Designing a minibinder for a 2Fe-2S ferredoxin

How does a small helical protein cover an oily surface without stranding the polar groups around it? That was the problem posed by this site on the 2Fe-2S ferredoxin of Ethanoligenens harbinense. Its strands carried aromatic rings and a methionine among polar side chains, and its loops offered backbone groups that would need partners if they lost their water.

The target sequence was: MGMDLKHHVFVCTSCRQNGTQKGKCFANGANDVVMKFQEVIDDEDIRDDVMVTNCGCFGLCDNGVVVAVYPDGVFYKHVTVDDVEEIVTSHFEEGNVVERLVL

The starting binder, 78 residues long, was: SLYRLMREIFAEFLTARDARAALRRAVRRAAGNPDLLMLASIAEHMFPVSRLDPNDPDDRRMFANTFLNAAREYDRRQ

Folding the sequences together gives this model.
Amino acid sequence: MGMDLKHHVFVCTSCRQNGTQKGKCFANGANDVVMKFQEVIDDEDIRDDVMVTNCGCFGLCDNGVVVAVYPDGVFYKHVTVDDVEEIVTSHFEEGNVVERLVL
Amino acid sequence: SLYRLMREIFAEFLTARDARAALRRAVRRAAGNPDLLMLASIAEHMFPVSRLDPNDPDDRRMFANTFLNAAREYDRRQ
Repeated sequence: MGMDLKHHVFVCTSCRQNGTQKGKCFANGANDVVMKFQEVIDDEDIRDDVMVTNCGCFGLCDNGVVVAVYPDGVFYKHVTVDDVEEIVTSHFEEGNVVERLVL
Repeated sequence: SLYRLMREIFAEFLTARDARAALRRAVRRAAGNPDLLMLASIAEHMFPVSRLDPNDPDDRRMFANTFLNAAREYDRRQ
């Protein structure tokens, strides 16, 4: 009964300009991070363990692309496409949080 | 569907005066459905960690939509 996810990944794809601007946010680069997560998760064949959800603004826009991982409760900052493979292999597969990115 | 159930338990969150209290009630309503409970529990933890404005209806809708999107993905995996 129910999904047995090990990690639910939330990627902030909307942000307020300058951290305080309200209204429609355009999150350049965040969509590329989402796509890269999905690509690497597929390549590593861990789709049954990990799900990625586009997330609205966390209000943390000064921290670059913010990624939250549950149930772990880890928030990553300044995530780029180049960081995604390390997060998947180190954190999701090996259980080692990528400490340099932790918010 | 998980999407429809999530819409039902988050309906109060969109308009309640106290957003945190509404999320706590959503968690209680999710009891008996493990996936719904998982998503509602994440929402209850994530909302106060975020810097969203609880008095801004656009912020509440954006936050709720995150969990509606998650529920749709779960439905797709069935």

The binder met the target through its third and fourth helices and the loop between them. Each variant was made from, and compared with, the working design, meaning the best one so far. All structures and outcomes here were computed, and none was confirmed by experiment.

1. The first variant combined P34L, V49L and R77Y. On helix 3, P34 had rested against target M1 and V49 against target F75. On helix 4, R77 had lain against target M51 and hydrogen-bonded to the backbone of target R47. The result was a large predicted loss. The binder could no longer be placed reliably, and with three contact positions changed together, no single change could be blamed.

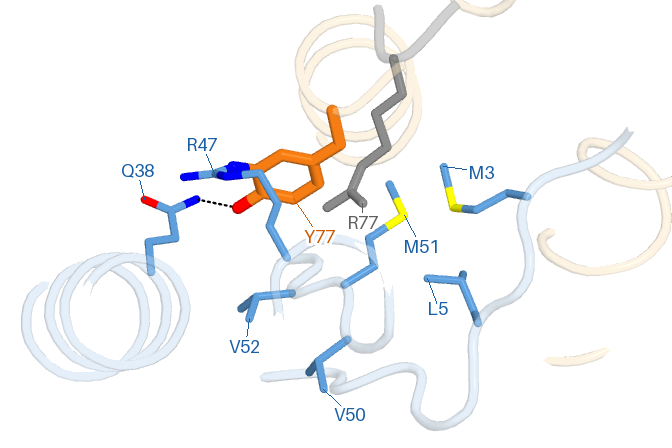
R77Y is shown with the old side chain gray, the new one orange, and target residues, including R47, V50 and M51, blue. Throughout, dashed lines are the polar contacts of just the one model drawn; the text follows the consensus of the predictions, so the two can differ.

2. Next came S50Y, in the binder's connecting loop, where serine had touched target F58. Predicted binding was essentially unchanged, and the serine stayed. The tyrosine kept that contact, leaned on target G56 and hydrogen-bonded to its backbone. Elsewhere, binder Y74 reached target L5 and M51, and binder R77 reached target M3, while binder M62 left target C57. The added contacts apparently brought no net benefit.

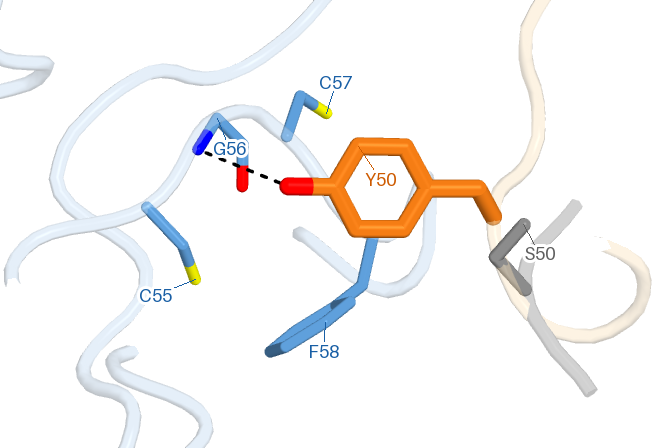
S50Y is shown beside target C55, G56, C57 and F58.

3. R51F, D59S and R77A replaced charged residues. R51 had paired its backbone with that of target F58 and touched target G59 and L60, D59 had formed a salt bridge with target R16, and R77 had held target R47 and M51. Predicted affinity fell sharply, and no dependable complex emerged. Losing the salt bridge or the R77 hydrogen bond could have been responsible, but the changes were not separated.

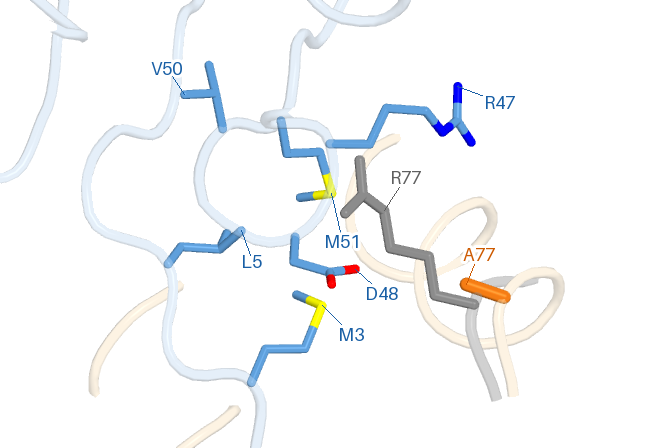
R77A is laid onto the working design's pose, near target M3, R47 and M51.

4. L39Y, M46V and Y74G came together. L39 had only grazed target H8, M46 had sat among target F10, F58 and Y70, and Y74 had touched target M3. Predicted binding was greatly reduced, leaving the binder's position uncertain. Valine may have been too short for the aromatic cluster, and glycine both removes a contact surface and tends to loosen a helix, though neither idea was tested alone.

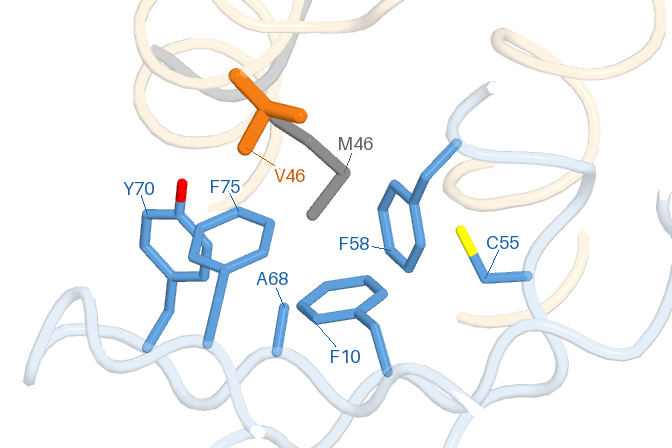
M46V is overlaid on the working design's pose, among target F10, F58 and Y70.

5. I42Y and M46W put aromatic rings on helix 3, alongside N69T on helix 4. I42 and M46 had both touched target F10 and Y70, with M46 also reaching target F58, while N69 had no steady partner. This was a large predicted loss, without a trustworthy binding arrangement. Rings can pack well against rings, but two bulky ones a helical turn apart may have crowded this patch.

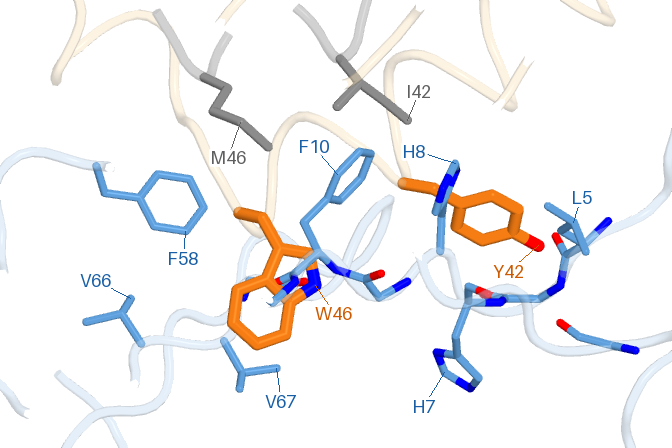
M46W and I42Y are laid onto the working design's pose, with target residues including H8, F10 and F58.

6. R77Q alone changed the arginine that had spanned target M51 and the backbone of target R47. Predicted affinity fell steeply, and the binder's placement became unreliable. Glutamine can donate hydrogen bonds too, so arginine's reach or positive charge probably mattered in this acidic stretch of the target. Losing R77 might therefore have been enough to explain variants 1 and 3.

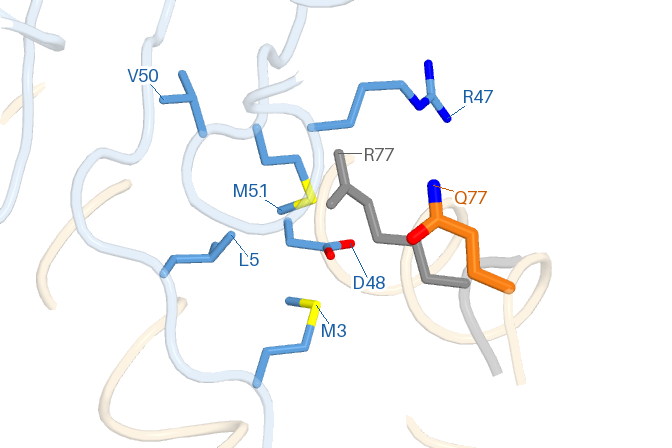
R77Q is superimposed on the working design's pose, near target R47, D48 and M51.

7. This variant carried D35E, M46F and L52F. D35 had touched target G2 and bonded to the backbone of target M3, M46 had occupied the aromatic cluster, and L52 had leaned on target F58. Predicted binding was reduced. F46 retained the methionine's aromatic partners, but E35 merely brushed target M3 and F52 found no lasting contact. Binder S50 also left target F58, and binder R51 left target L60, suggesting that the cost lay around the rim.

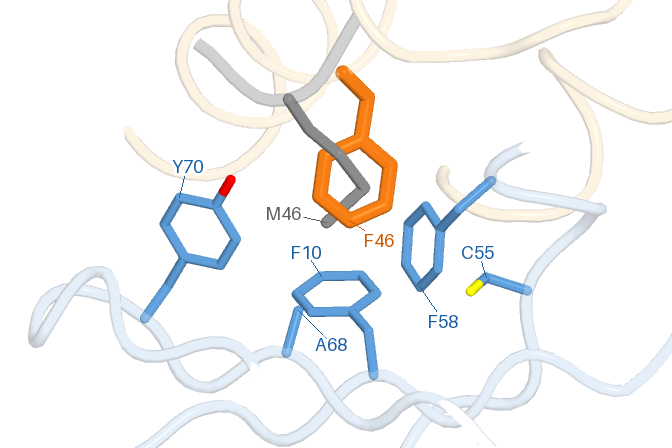
M46F is shown with target F10, F58 and Y70.

8. H45Y changed a helix 3 histidine that had both rested against target Y70 and hydrogen-bonded to it. The change was expected to reduce affinity greatly. No reliable new contacts could be read. Tyrosine is longer and holds its polar group farther out, so it probably could not reproduce the histidine's geometry.

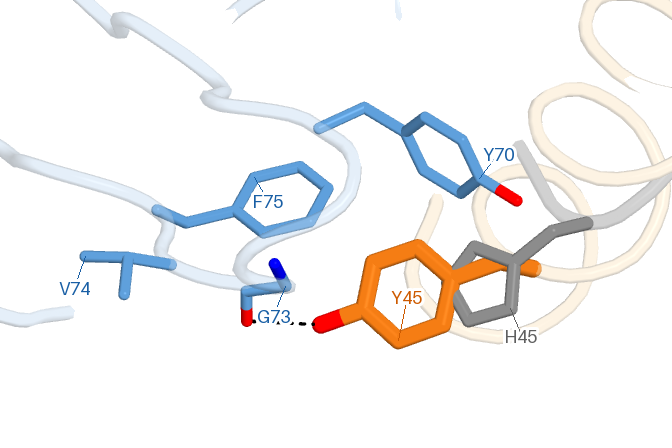
H45Y is shown near target Y70, G73, V74 and F75.

9. L52N, N69M and A70L followed. L52 had touched target F58, N69 had lacked a steady contact, and A70 had grazed target H8, M51 and T53. Predicted affinity fell. L70 did reach target F10 and M51, and binder Y74 gained a hydrogen bond to target H8. However, N52 gave up target F58 and binder M62 lost target C57, so a looser hold on that target loop may have outweighed the additions.

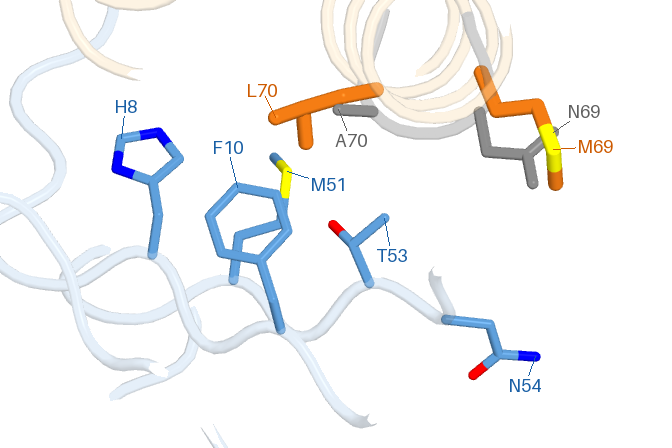
A70L and N69M are shown with target H8, F10, M51 and T53.

10. I42D, H45Y and A70T were tried together. I42 had covered target F10 and Y70, H45 had bonded to that same tyrosine, and A70 had lain just within reach of target H8, M51 and T53. A large predicted loss followed, with no convincing placement. H45Y had already done as much alone. Burying aspartate against aromatic rings was probably unfavorable too, but its share could not be judged.

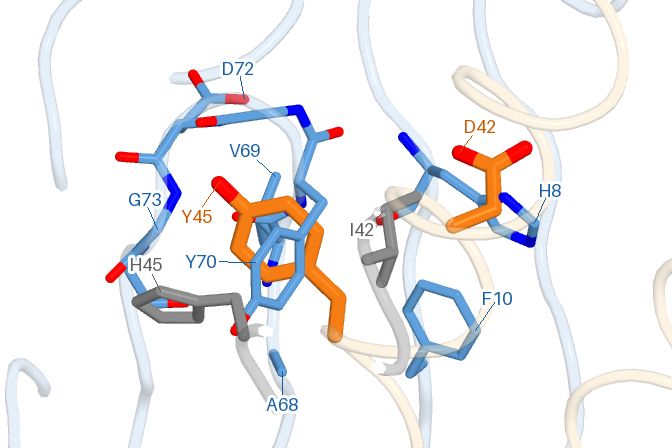
I42D and H45Y are overlaid on the working design's pose, near target H8, F10 and Y70.

11. E73Q swapped a carboxylate for an amide on helix 4, where glutamate had rested on target M51. This gave a large predicted gain, and the variant became the working design. Q73 touched target M51 and T53, hydrogen-bonding to T53 and to the backbone of target V52. An amide can donate as well as accept hydrogen bonds, and carries no charge to bury, which likely suited this strand. Binder Y74 and R77 also gained the contacts seen in variant 2, where they had come with no net benefit.

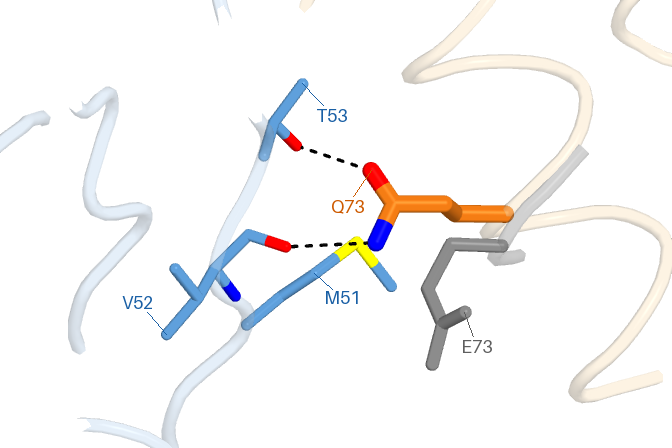
E73Q is shown beside target M51, V52 and T53.

12. A16S added a hydroxyl to a binder loop residue that had no steady contact with the target. Predicted binding was greatly reduced. The serine found no partner either. Binder Y74 lost target L5 and M51, while binder D56 gained a salt bridge to target R16. These shifts did not clearly explain so large an effect.

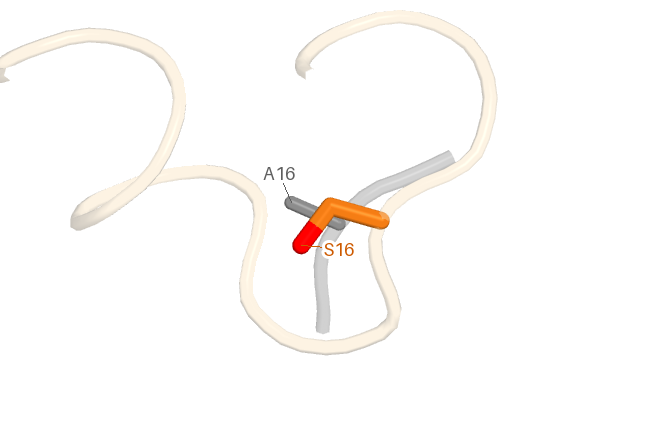
A16S is shown with the old binder laid onto the new pose, and no target residue near enough to draw.

13. Q73K replaced the glutamine that had touched target M51 and bonded to target V52 and T53. Predicted affinity fell sharply, and the complex could not be modelled with confidence. Lysine's charged tip donates hydrogen bonds but cannot accept them. Since both glutamate and lysine fared far worse than glutamine, the position seemed to prefer a neutral amide to either charge.

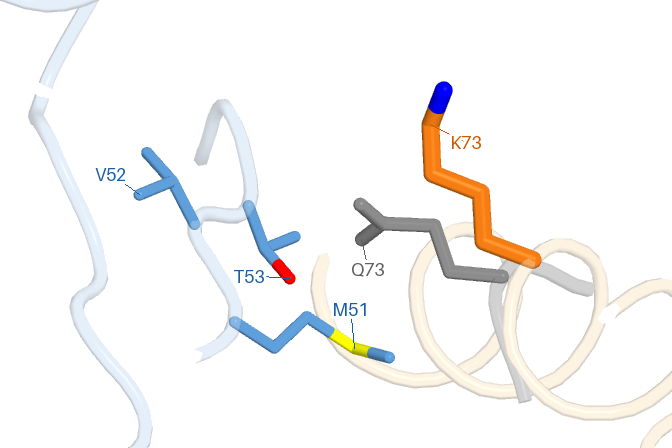
Q73K is laid onto the working design's pose, beside target M51, V52 and T53.

14. L39S, L52E and Y74F made the next variant. L39 had brushed target H8, L52 had touched target F58, and Y74 had lain against target M3, L5 and M51. Together they produced a predicted loss. F74 kept those partners and added target H8, S39 had no steady contact, and E52 traded target F58 for a salt bridge with target R16. Binder D35 also released target G2 and M3. As in variants 7 and 9, losing the leucine's packing was a plausible cause, though never an isolated one.

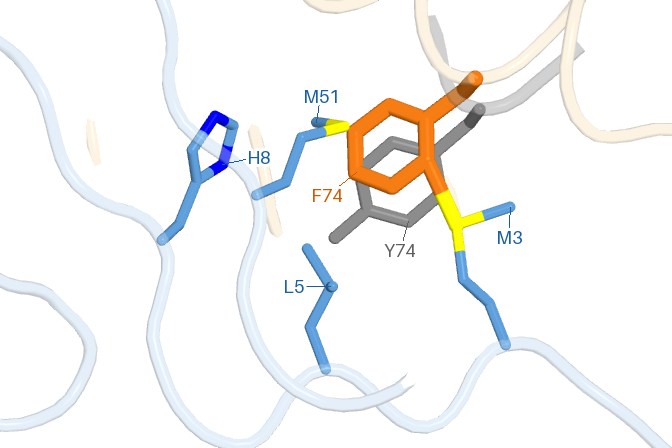
Y74F is shown among target M3, L5, H8 and M51.

15. M38F, V49Q and L68Y were combined. V49 had touched target F75, while neither M38 nor L68 had a steady partner. Predicted affinity rose, and all three changes joined Q73 in the working design. F38 settled against target H8 and P71, Q49 kept target F75, and Y68 made no lasting contact. Binder H45 also reached target G73, and binder Y74 touched and hydrogen-bonded to target H8. The new phenyl ring plausibly widened the interface, but the credit belonged to the set.

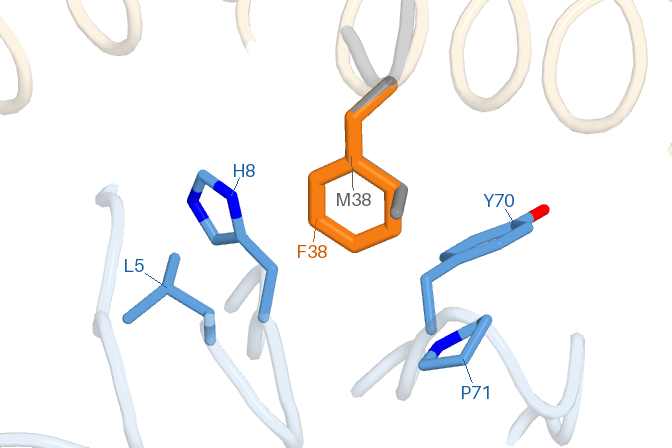
M38F is shown with target L5, H8, Y70 and P71.

16. I42V, D56E and Q73F were made together. I42 had touched target F10 and Y70, D56 had grazed target R16, and Q73 had engaged target M51, V52 and T53. Predicted binding was reduced. V42 kept its partners, and E56 had no steady one. F73 still covered target M51 and T53 but lacked the amide's hydrogen bonds, and binder R77 lost a bond to the backbone of target V50. Packing alone probably could not replace those polar links, although the other changes may have contributed.

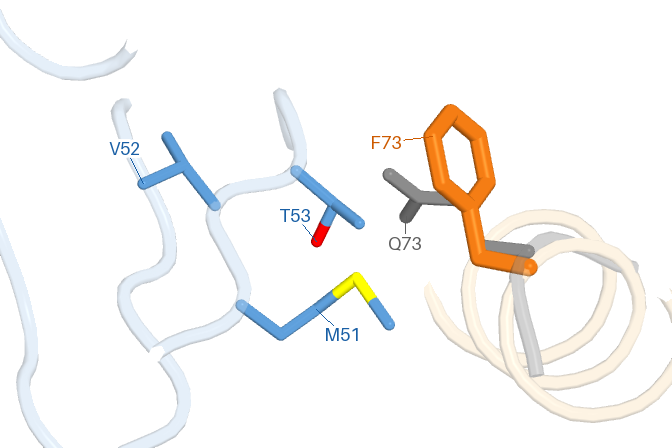
Q73F is shown beside target M51, V52 and T53.

The best design overall was variant 15, carrying M38F, V49Q, L68Y and E73Q, a large predicted gain over the start with a confidently modelled interface.

Its sequence was: SLYRLMREIFAEFLTARDARAALRRAVRRAAGNPDLLFLASIAEHMFPQSRLDPNDPDDRRMFANTFYNAARQYDRRQ

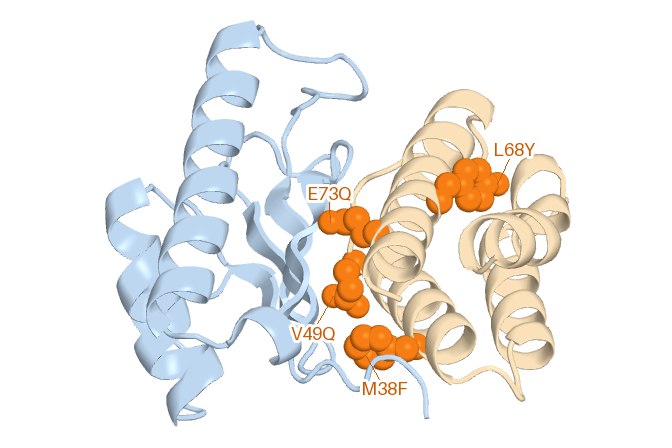
The whole final complex is shown with the target pale blue, the binder pale orange, and side chains that differ from the start as orange spheres.

So what did this target want from a binder? At the center, the predictions favored moderately sized hydrophobic side chains, I42 and M46, against the cluster of target F10, F58 and Y70, with binder T66 and F67 alongside. The clearest evidence concerned the polar residues around that center. Single changes favored histidine at binder position 45 for target Y70, a neutral amide at 73 for target V52 and T53, and arginine at 77 for the backbone around target R47.

With less certainty, because the changes came in groups, the predictions favored an aromatic ring at binder position 38 against target H8 and P71, and leucine at 52 against target F58. The best design also kept binder D35 and Y74 near the target's N-terminus, the backbone pairing of binder R51, and the salt bridge from binder D59 to target R16. The predictions argued against a charge at binder position 73, replacing H45 or R77, and, more tentatively, crowding or charging the center. They also cautioned against assuming that extra contacts would help, or that a residue outside the interface, such as binder A16, was free to change.